Side-chain replacements in a minibinder against oyster fucolectin-5-like protein

The target was fucolectin-5-like protein from Ostreidae, possibly a single domain of it: SEREKCGCCYNKELVKLRRITSIAVGKSADQSTTFDGYFARFAVDGLRNTDVTQRSCTHTSFGDFKPWWRVDLRAIYSVLAVRMLNRGMDSFGIDQSGRLHDVTITVETNEHQTKNCGFFVGPGRLAELVIVECSPNSVGRYVRISKNSEFLTLCEVDVLVEGV

The starting binder had 89 residues: MIEEFLEIPDYDPDEKGNKAIFKDENGNYRLQKKVIKRLFEKKGLEYEILADSVQKTEKGKLRAPVALKFKDEESAKKFKEAFIDFLNQ

A model of the two together, with the target as the first chain:
């Protein structure tokens, strides 16, 4: 039929269930700038509170228009996906969840060898748990999350690899 | 409980707007979760949509990866089989 000729029928290659496990909790992290003590490690401490005022989320500084956050996984991994927990409503009742948009994720062996994992279009929603699938061969020791606009806030980051 | 990863293709089986990826009222791309839930109205399928996003490929095509949560291996296998069967109708 026309569907078979054009390859437009769905097949099992489009539906892949793969066991995943998270490896970032407890690892070392840094970020480009740090606003008011909202340290990079808050994204990998296992605390999933999305109220930024509870000191469970990272936050980069004013004037940083190319913010990044990075975790050192301590070993080389084939990274399947990166999952980001977005901020919720803050204590002032202001919705700033939309700041998470057009986000680039890379996987790095060192400062000079990077692989493009994926790109989140966004914008994020309040307390949204966002997943980005990495392109094939996203092998490295570091995962970097970056964007080209002010303020990067991450309440938790999961680095997902294929589980056993 | 187990977590598994599923990529939802950007599928539009007709012109009536039953797309997995849509633009919301603010012009932002979102995953239409009710399309997924409609697929699994059959009794006996147990799952939770844990996380999702809309992302672009290097060539600019939109994709919607989804993380699913299942109580056990059997639930995950039943889900995959039902979803593949629906997509291949």
């Amino acid at each position: 039929s026309e569907r078979e000729k054009c390859g437009c029928c769905y097949n099992k290659e489009l539906v892949k269930l793969r066991r995943i496990t998270s490896i970032a909790v407890g690892k070392s992290a840094d970020q480009s700038t740090t606003f008011d003590g909202y340290f990079a490690r808050f994204a990998v401490d296992g605390l999933r509170n999305t109220d930024v005022t509870q000191r469970s989320c990272t936050h980069t500084s004013f004037g940083d228009f190319k913010p990044w956050w990075r975790v050192d996984l301590r070993a080389i991994y084939s990274v399947l996906a990166v999952r980001m927990l977005n901020r919720g409503m803050d204590s002032f009742g202001i919705d700033q969840s939309g700041r998470l948009h057009d986000v680039t994720i890379t996987v790095e062996t060192n400062e000079h060898q990077t692989k493009n994992c994926g790109f989140f279009v966004g914008p994020g929603r309040l307390a949204e748990l966002v997943i980005v699938e990495c392109s094939p061969n996203s092998v490295g020791r570091y995962v970097r999350i970056s964007k080209n606009s002010e303020f990067l806030t991450l309440c938790e980051v999961d680095v997902l690899v294929e589980g056993v | 409980m187990i977590e598994e990863f599923l990529e939802i293709p950007d599928y539009d089986p007709d012109e009536k707007g039953n797309k997995a990826i849509f633009k919301d009222e603010n012009g932002n791309y979102r995953l239409q979760k009710k399309v997924i839930k409609r697929l699994f109205e059959k009794k006996g399928l147990e799952y939770e949509i844990l996380a999702d996003s809309v992302q672009k490929t290097e060539k600019g095509k939109l994709r919607a990866p989804v993380a699913l949560k299942f109580k056990d291996e059997e639930s995950a296998k039943k889900f995959k089989e039902a979803f593949i069967d629906f997509l291949n109708q």

The site combined exposed strand edges with hydrophobic and charged side chains. The binder's first strand paired with the target's Arg18 and Ile20, its fourth lay along the target's Leu129 and Ile131, near Arg83 and Glu133, and its second helix covered the target's Val15 and Leu17. All structures and binding outcomes here were computed, and none was measured experimentally. Each trial modified the best design so far, called the incumbent.

The first trial made the replacement Ala51→Phe, where the binder's alanine rested against the target's Arg83, Leu129 and Ile131. The variant was predicted to grip less well, and no reliable pose emerged. A space suited to a methyl group probably could not admit a ring.

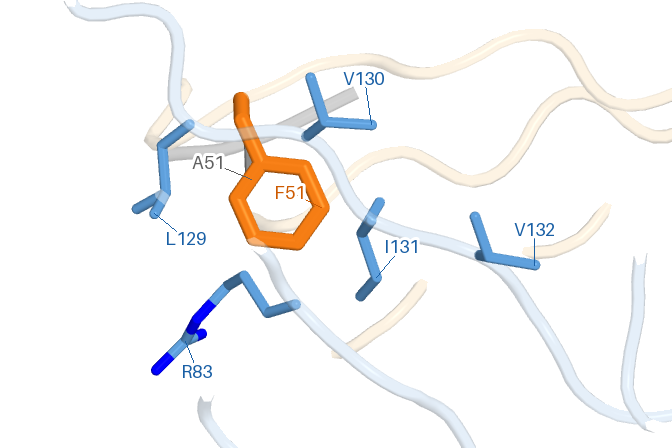
Ala51→Phe overlaid on the earlier pose near target Arg83, Leu129 and Ile131, with the old side chain gray, the new orange and target residues blue. These views use one predicted model apiece and draw its polar contacts as dashes; the description keeps to bonds found in a majority of the models.

Trial 2 combined Glu3→Ser, Leu50→Ala and Asn88→Gln. Glu3 paired with the backbone of target Ile20 and formed a salt bridge with target Arg83; Leu50 touched target Leu129, and Asn88 grazed target Asn11. The set seemed to hurt predicted binding, and the pose became uncertain. Shortening two interface side chains may have removed too much support.

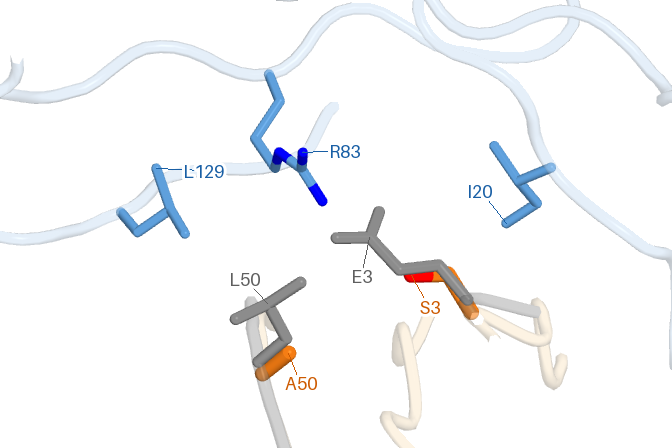
Glu3→Ser and Leu50→Ala with target Ile20, Arg83 and Leu129.

Trial 3 introduced Glu3→Trp, Leu6→Asp and Tyr29→Met. Besides Glu3, this involved a leucine lying on target Leu17 and a tyrosine brushing target Val121. The computed result was a regression, again without a dependable pose. Bulk at position 3 or charge beside a target leucine could have been responsible.

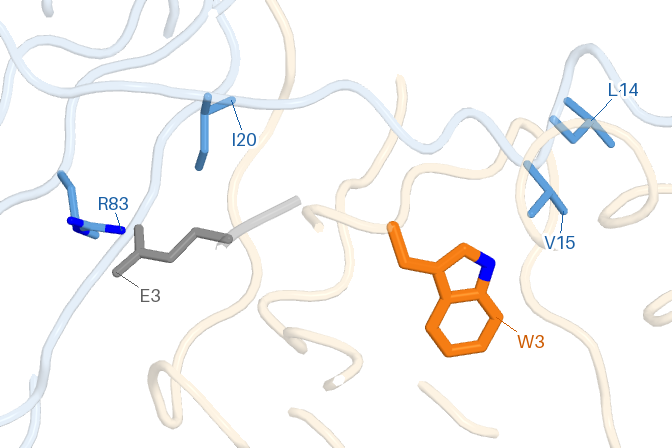
Glu3→Trp overlaid on the earlier pose, with target Ile20 and Arg83.

Trial 4 tested Ala67→Ser, at a binder position only just reaching the target's Arg83 and Ile131. Predicted affinity rose greatly, and the variant became the incumbent. The serine hydrogen-bonded to Arg83, and binder Glu4 gained a bond to the backbone of target Arg19. The hydroxyl probably gave the arginine a polar partner at little cost in space.

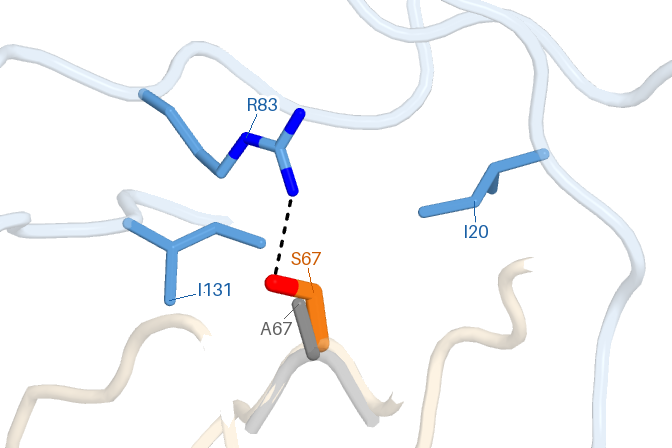
Ala67→Ser with target Ile20, Arg83 and Ile131.

Trial 5 paired Leu6→Ile with Phe86→Asp. The leucine contacted target Leu17, whereas the phenylalanine had no steady partner on the target. The pair appeared highly detrimental to modelled binding. The pose shifted, although Ile6 still met Leu17. The contacts did not explain the loss; aspartate may have disturbed the binder's own helix packing.

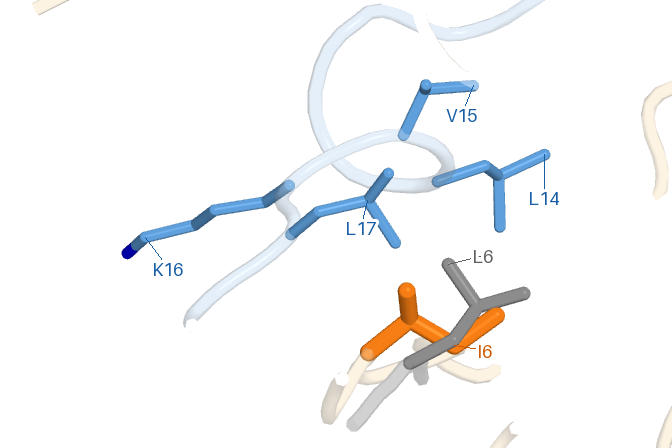
Leu6→Ile with target residues Leu14 to Leu17.

Trial 6 made Glu3→Lys, Glu7→Arg and Phe79→Leu. Glu3 bridged to target Arg83, Glu7 sat near the like charge of target Glu133, and Phe79 grazed target Leu17. Predicted grip was about the same, and the incumbent stayed. In a shifted pose, binder Arg7 bridged to Glu133 but approached the target's positive Arg18. Lys3 kept the backbone pairing, while binder Glu48 took over the bridge to Arg83. Gains and losses may have cancelled.

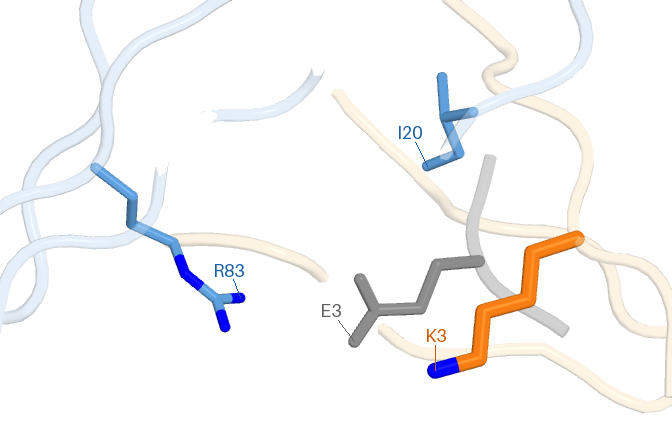
Glu3→Lys with target Ile20 and Arg83.

Trial 7 combined Phe5→Leu with Glu7→Gln, again replacing the glutamate near target Glu133. Phe5 paired with the backbone of target Arg18, its ring among target residues including Ile20, Leu80 and Ile131. The pair seemed to help predicted binding and was carried forward. Leu5 retained the pairing and the Ile20 contact, and Gln7 hydrogen-bonded to Glu133. A neutral amide plausibly suited a position between opposite charges, though the smaller leucine may also have contributed.

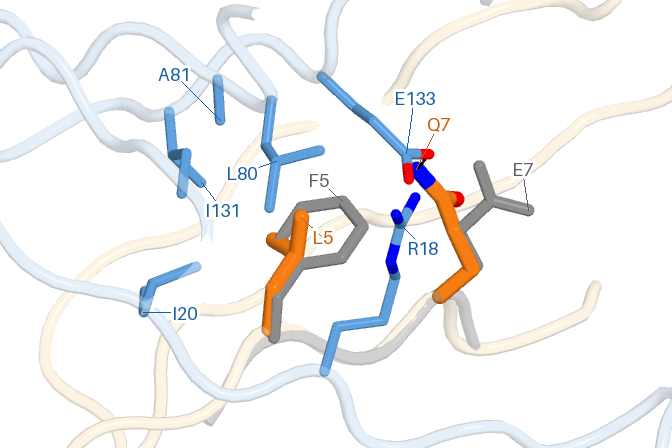
Phe5→Leu and Glu7→Gln with target Arg18, Ile20, Ile131 and Glu133.

Trial 8 introduced Ile2→Asp, Gln7→Tyr, Lys80→Asp and Phe83→Val. On the target, the old residues respectively touched Arg19, Glu133, Lys12 with Leu17, and Val15. The prediction was a large regression. The pose moved, binder Asp2 and Val83 found no steady partners, and Tyr7 lacked the bond to Glu133. The damage was probably shared among several replacements.

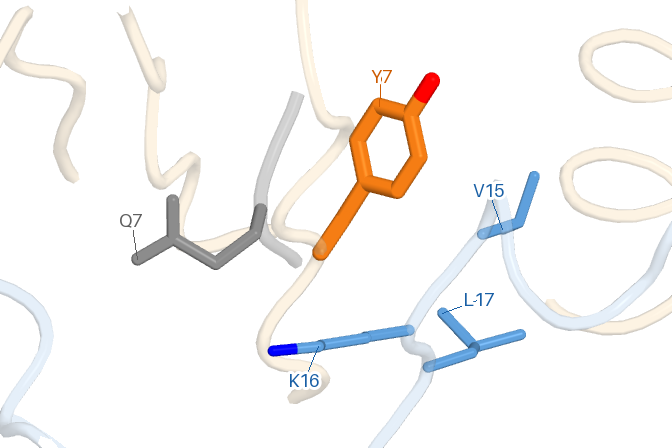
Gln7→Tyr near target Val15, Lys16 and Leu17, with the old binder overlaid on the new pose.

Trial 9 made Tyr11→Met, Pro65→Val and Lys80→Tyr. Tyr11 had no lasting target contact, Pro65 lay on target Ile131, and Lys80 touched target Lys12 and Leu17. Computed affinity rose, giving a new incumbent. Binder Tyr80 spread over the target's Lys12, Val15 and Leu17 and hydrogen-bonded to the Val15 backbone. Met11 reached target Tyr10, Val65 added target Glu133, and Gln7 paired with the backbone of target Lys16. Broader coverage probably helped, but no replacement was isolated.

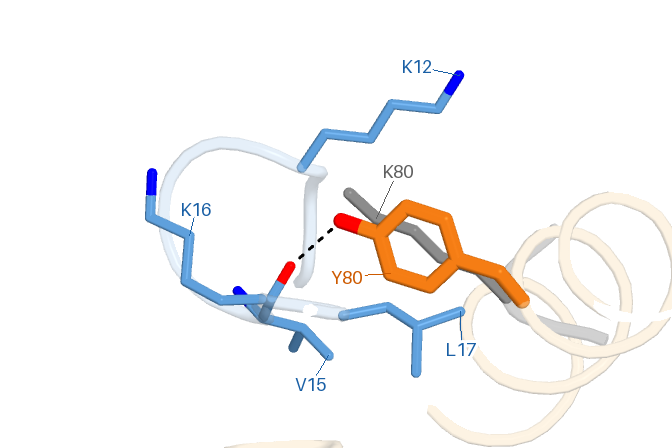
Lys80→Tyr with target Lys12, Val15, Lys16 and Leu17.

Trial 10 combined Glu3→Asp, Arg30→Val, Leu50→Ile and Ile84→Ala. Glu3 bridged to target Arg83, Arg30 lay near target Arg125, Leu50 skimmed target Arg83 and Leu129, and Ile84 covered target Asn11, Lys12 and Val15. The set appeared detrimental to predicted binding. The pose shifted, with Asp3 preserving the salt bridge and Ala84 losing touch with the target. Lost helix packing may have outweighed the removal of a repulsion between arginines.

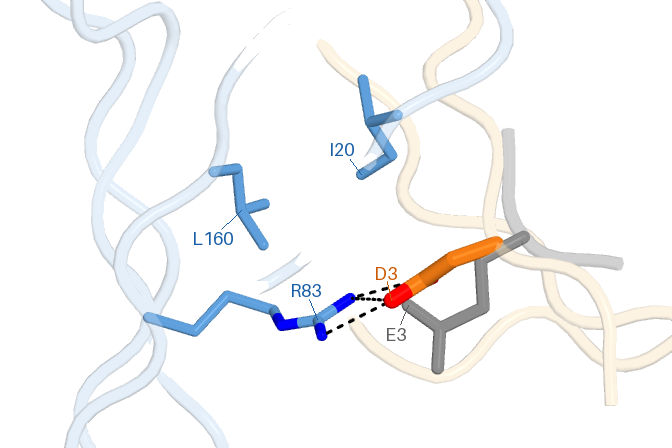
Glu3→Asp with target Ile20, Arg83 and Leu160.

Trial 11 tested Leu5→Tyr alone, where the leucine paired with target Arg18 and nestled against target Ile20 and Leu80. The variant was predicted to grip far less well. Tyrosine kept these contacts and reached target Glu133, but binder Gln7 lost its bond to Arg18, and the binder lost polar links to target Tyr10 and Lys12. The larger, hydroxyl-bearing ring probably fitted poorly, despite touching more of the target.

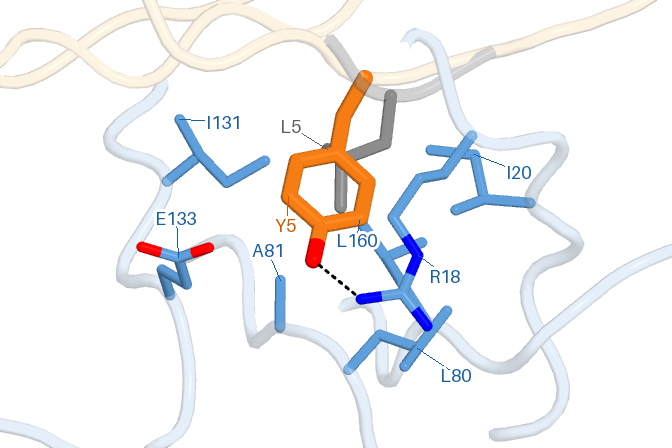
Leu5→Tyr with target Arg18, Ile20, Leu80 and Glu133.

Trial 12 introduced Asp52→Phe, Gln55→Asn and Glu73→Asp. Asp52 grazed target Ile131, Gln55 brushed target Phe119 and Glu133, and Glu73 bridged to target Arg19. These seemed to hurt modelled binding. Asp73 held the bridge, Phe52 added no real packing, and Asn55 fell out of contact. Such small local changes explained the decline only weakly.

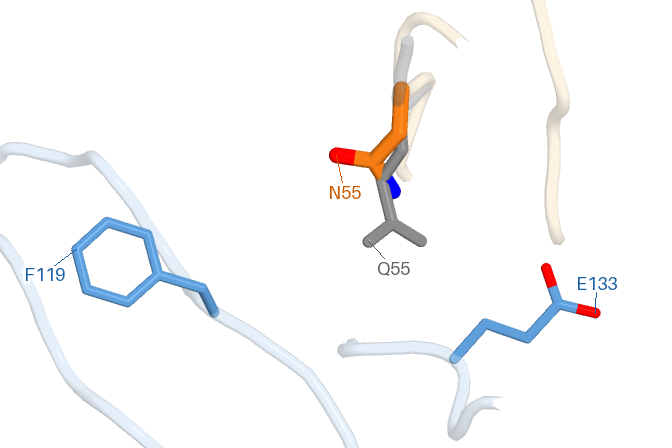
Gln55→Asn with target Phe119 and Glu133.

Trial 13 made Glu4→Phe, Pro9→Gly, Ser53→Asn and Phe83→Leu. Glu4 lay along target Leu17 to Arg19, forming a salt bridge with the last; Pro9 touched target Leu14 and Val15; Ser53 bonded to the backbone of target Ile131; and binder Phe83 now had no steady partner. The prediction was an improvement, and the variant became the incumbent. Phe4 covered the same stretch without the bridge, Asn53 kept the bond, and Gly9 paired with the Leu14 backbone. Binder Glu15 also gained a bridge to target Arg3. Replacing proline, which lacks a backbone NH, may have extended the strand pairing, though its share was not isolated.

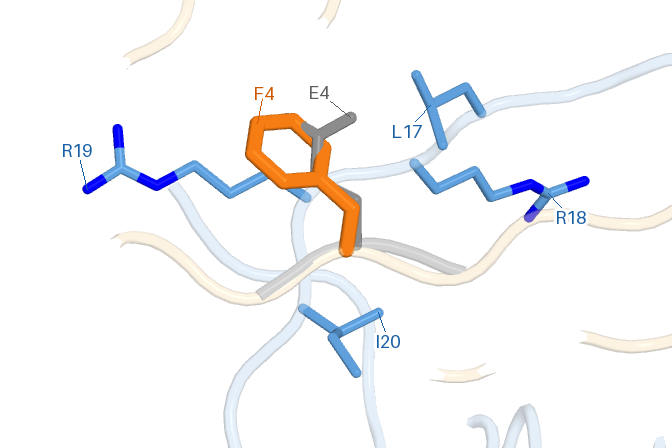
Glu4→Phe with target residues Leu17 to Ile20.

Trial 14 combined Asp10→Pro, Asn18→Lys, Gln55→Thr and Leu62→Val. Asp10 grazed target Arg3 and Leu14, Asn18 hydrogen-bonded to target Tyr10, Gln55 now lay on target Val132 and bonded to the adjacent Glu133 backbone, and Leu62 had no steady partner. Predicted affinity fell. Binder Lys18 and Thr55 made no lasting contacts, and the bridge to Arg3 disappeared. As with asparagine, threonine may have been too short at position 55.

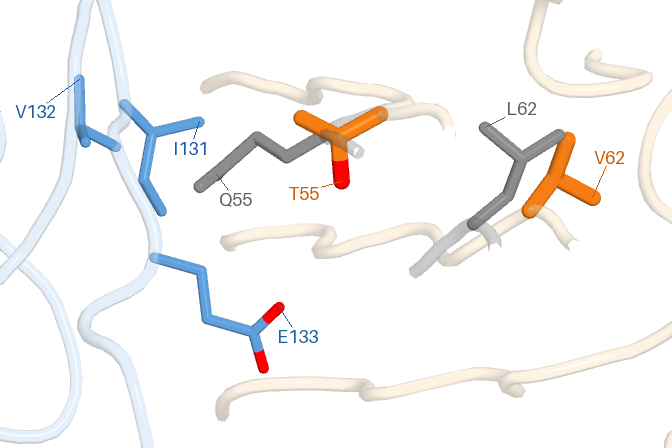
Gln55→Thr and Leu62→Val with target Ile131, Val132 and Glu133.

Trial 15 introduced Leu5→Phe, Gly9→Leu, Asp12→Glu and Val65→Phe. Leu5 sat against target Ile20, Leu80 and Ala81, Gly9 paired with target Leu14, Asp12 brushed target Ser1, and Val65 touched target Ile131 and Glu133. The set appeared detrimental to computed binding. Leu9 kept the pairing, but Phe5 left Leu80, Phe65 left Ile131, and links to target Arg3 and Tyr10 were lost. The rings, both reaching Glu133, may have crowded each other.

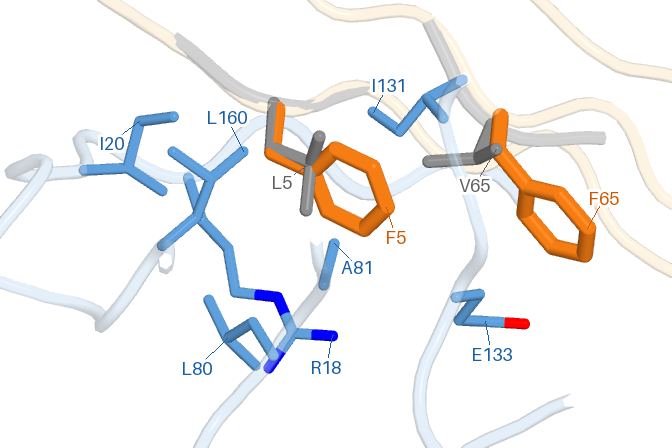
Leu5→Phe and Val65→Phe with target Ile20, Leu80, Ile131 and Glu133.

Trial 16 tested Met11→Gly, at a binder loop residue lightly touching target Arg3 and Tyr10. The variant was predicted to grip less well. Glycine only grazed target Leu14, and binder Glu15 lost its bridge to Arg3. Methionine had perhaps steadied the loop.

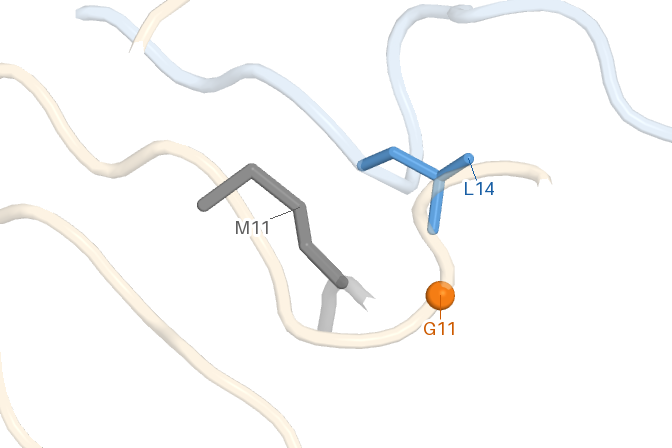
Met11→Gly near target Leu14, with the old binder overlaid on the new pose.

The best design was therefore that of trial 13, which accumulated the replacements of trials 4, 7, 9 and 13. It had a confidently modelled interface and was predicted to bind far better than the starting binder.

Its sequence was: MIEFLLQIGDMDPDEKGNKAIFKDENGNYRLQKKVIKRLFEKKGLEYEILADNVQKTEKGKLRAVVSLKFKDEESAKKFYEALIDFLNQ

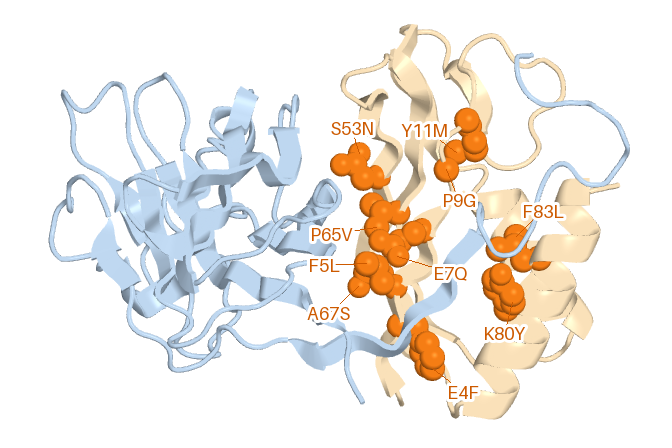
The final complex, with the target pale blue, the binder pale orange and side chains differing from the start as orange spheres.

The predictions favored a binder whose residues 3 to 9 paired with the target's backbone from Ile20 to Leu14. Single replacements gave the clearest preferences: serine at binder position 67 to meet target Arg83, a small residue at 51 against target Leu129 and Ile131, leucine over tyrosine at 5 beside target Ile20, and methionine over glycine at 11. Grouped replacements suggested, less firmly, neutral glutamine at 7 between target Arg18 and Glu133, no proline at 9, glutamine's reach at 55, valine at 65, and tyrosine at 80 with isoleucine at 84 over target Val15. The predictions disfavored rings in the close quarters of binder positions 5 and 51, and sets that trimmed hydrophobic side chains or exchanged them for aspartate.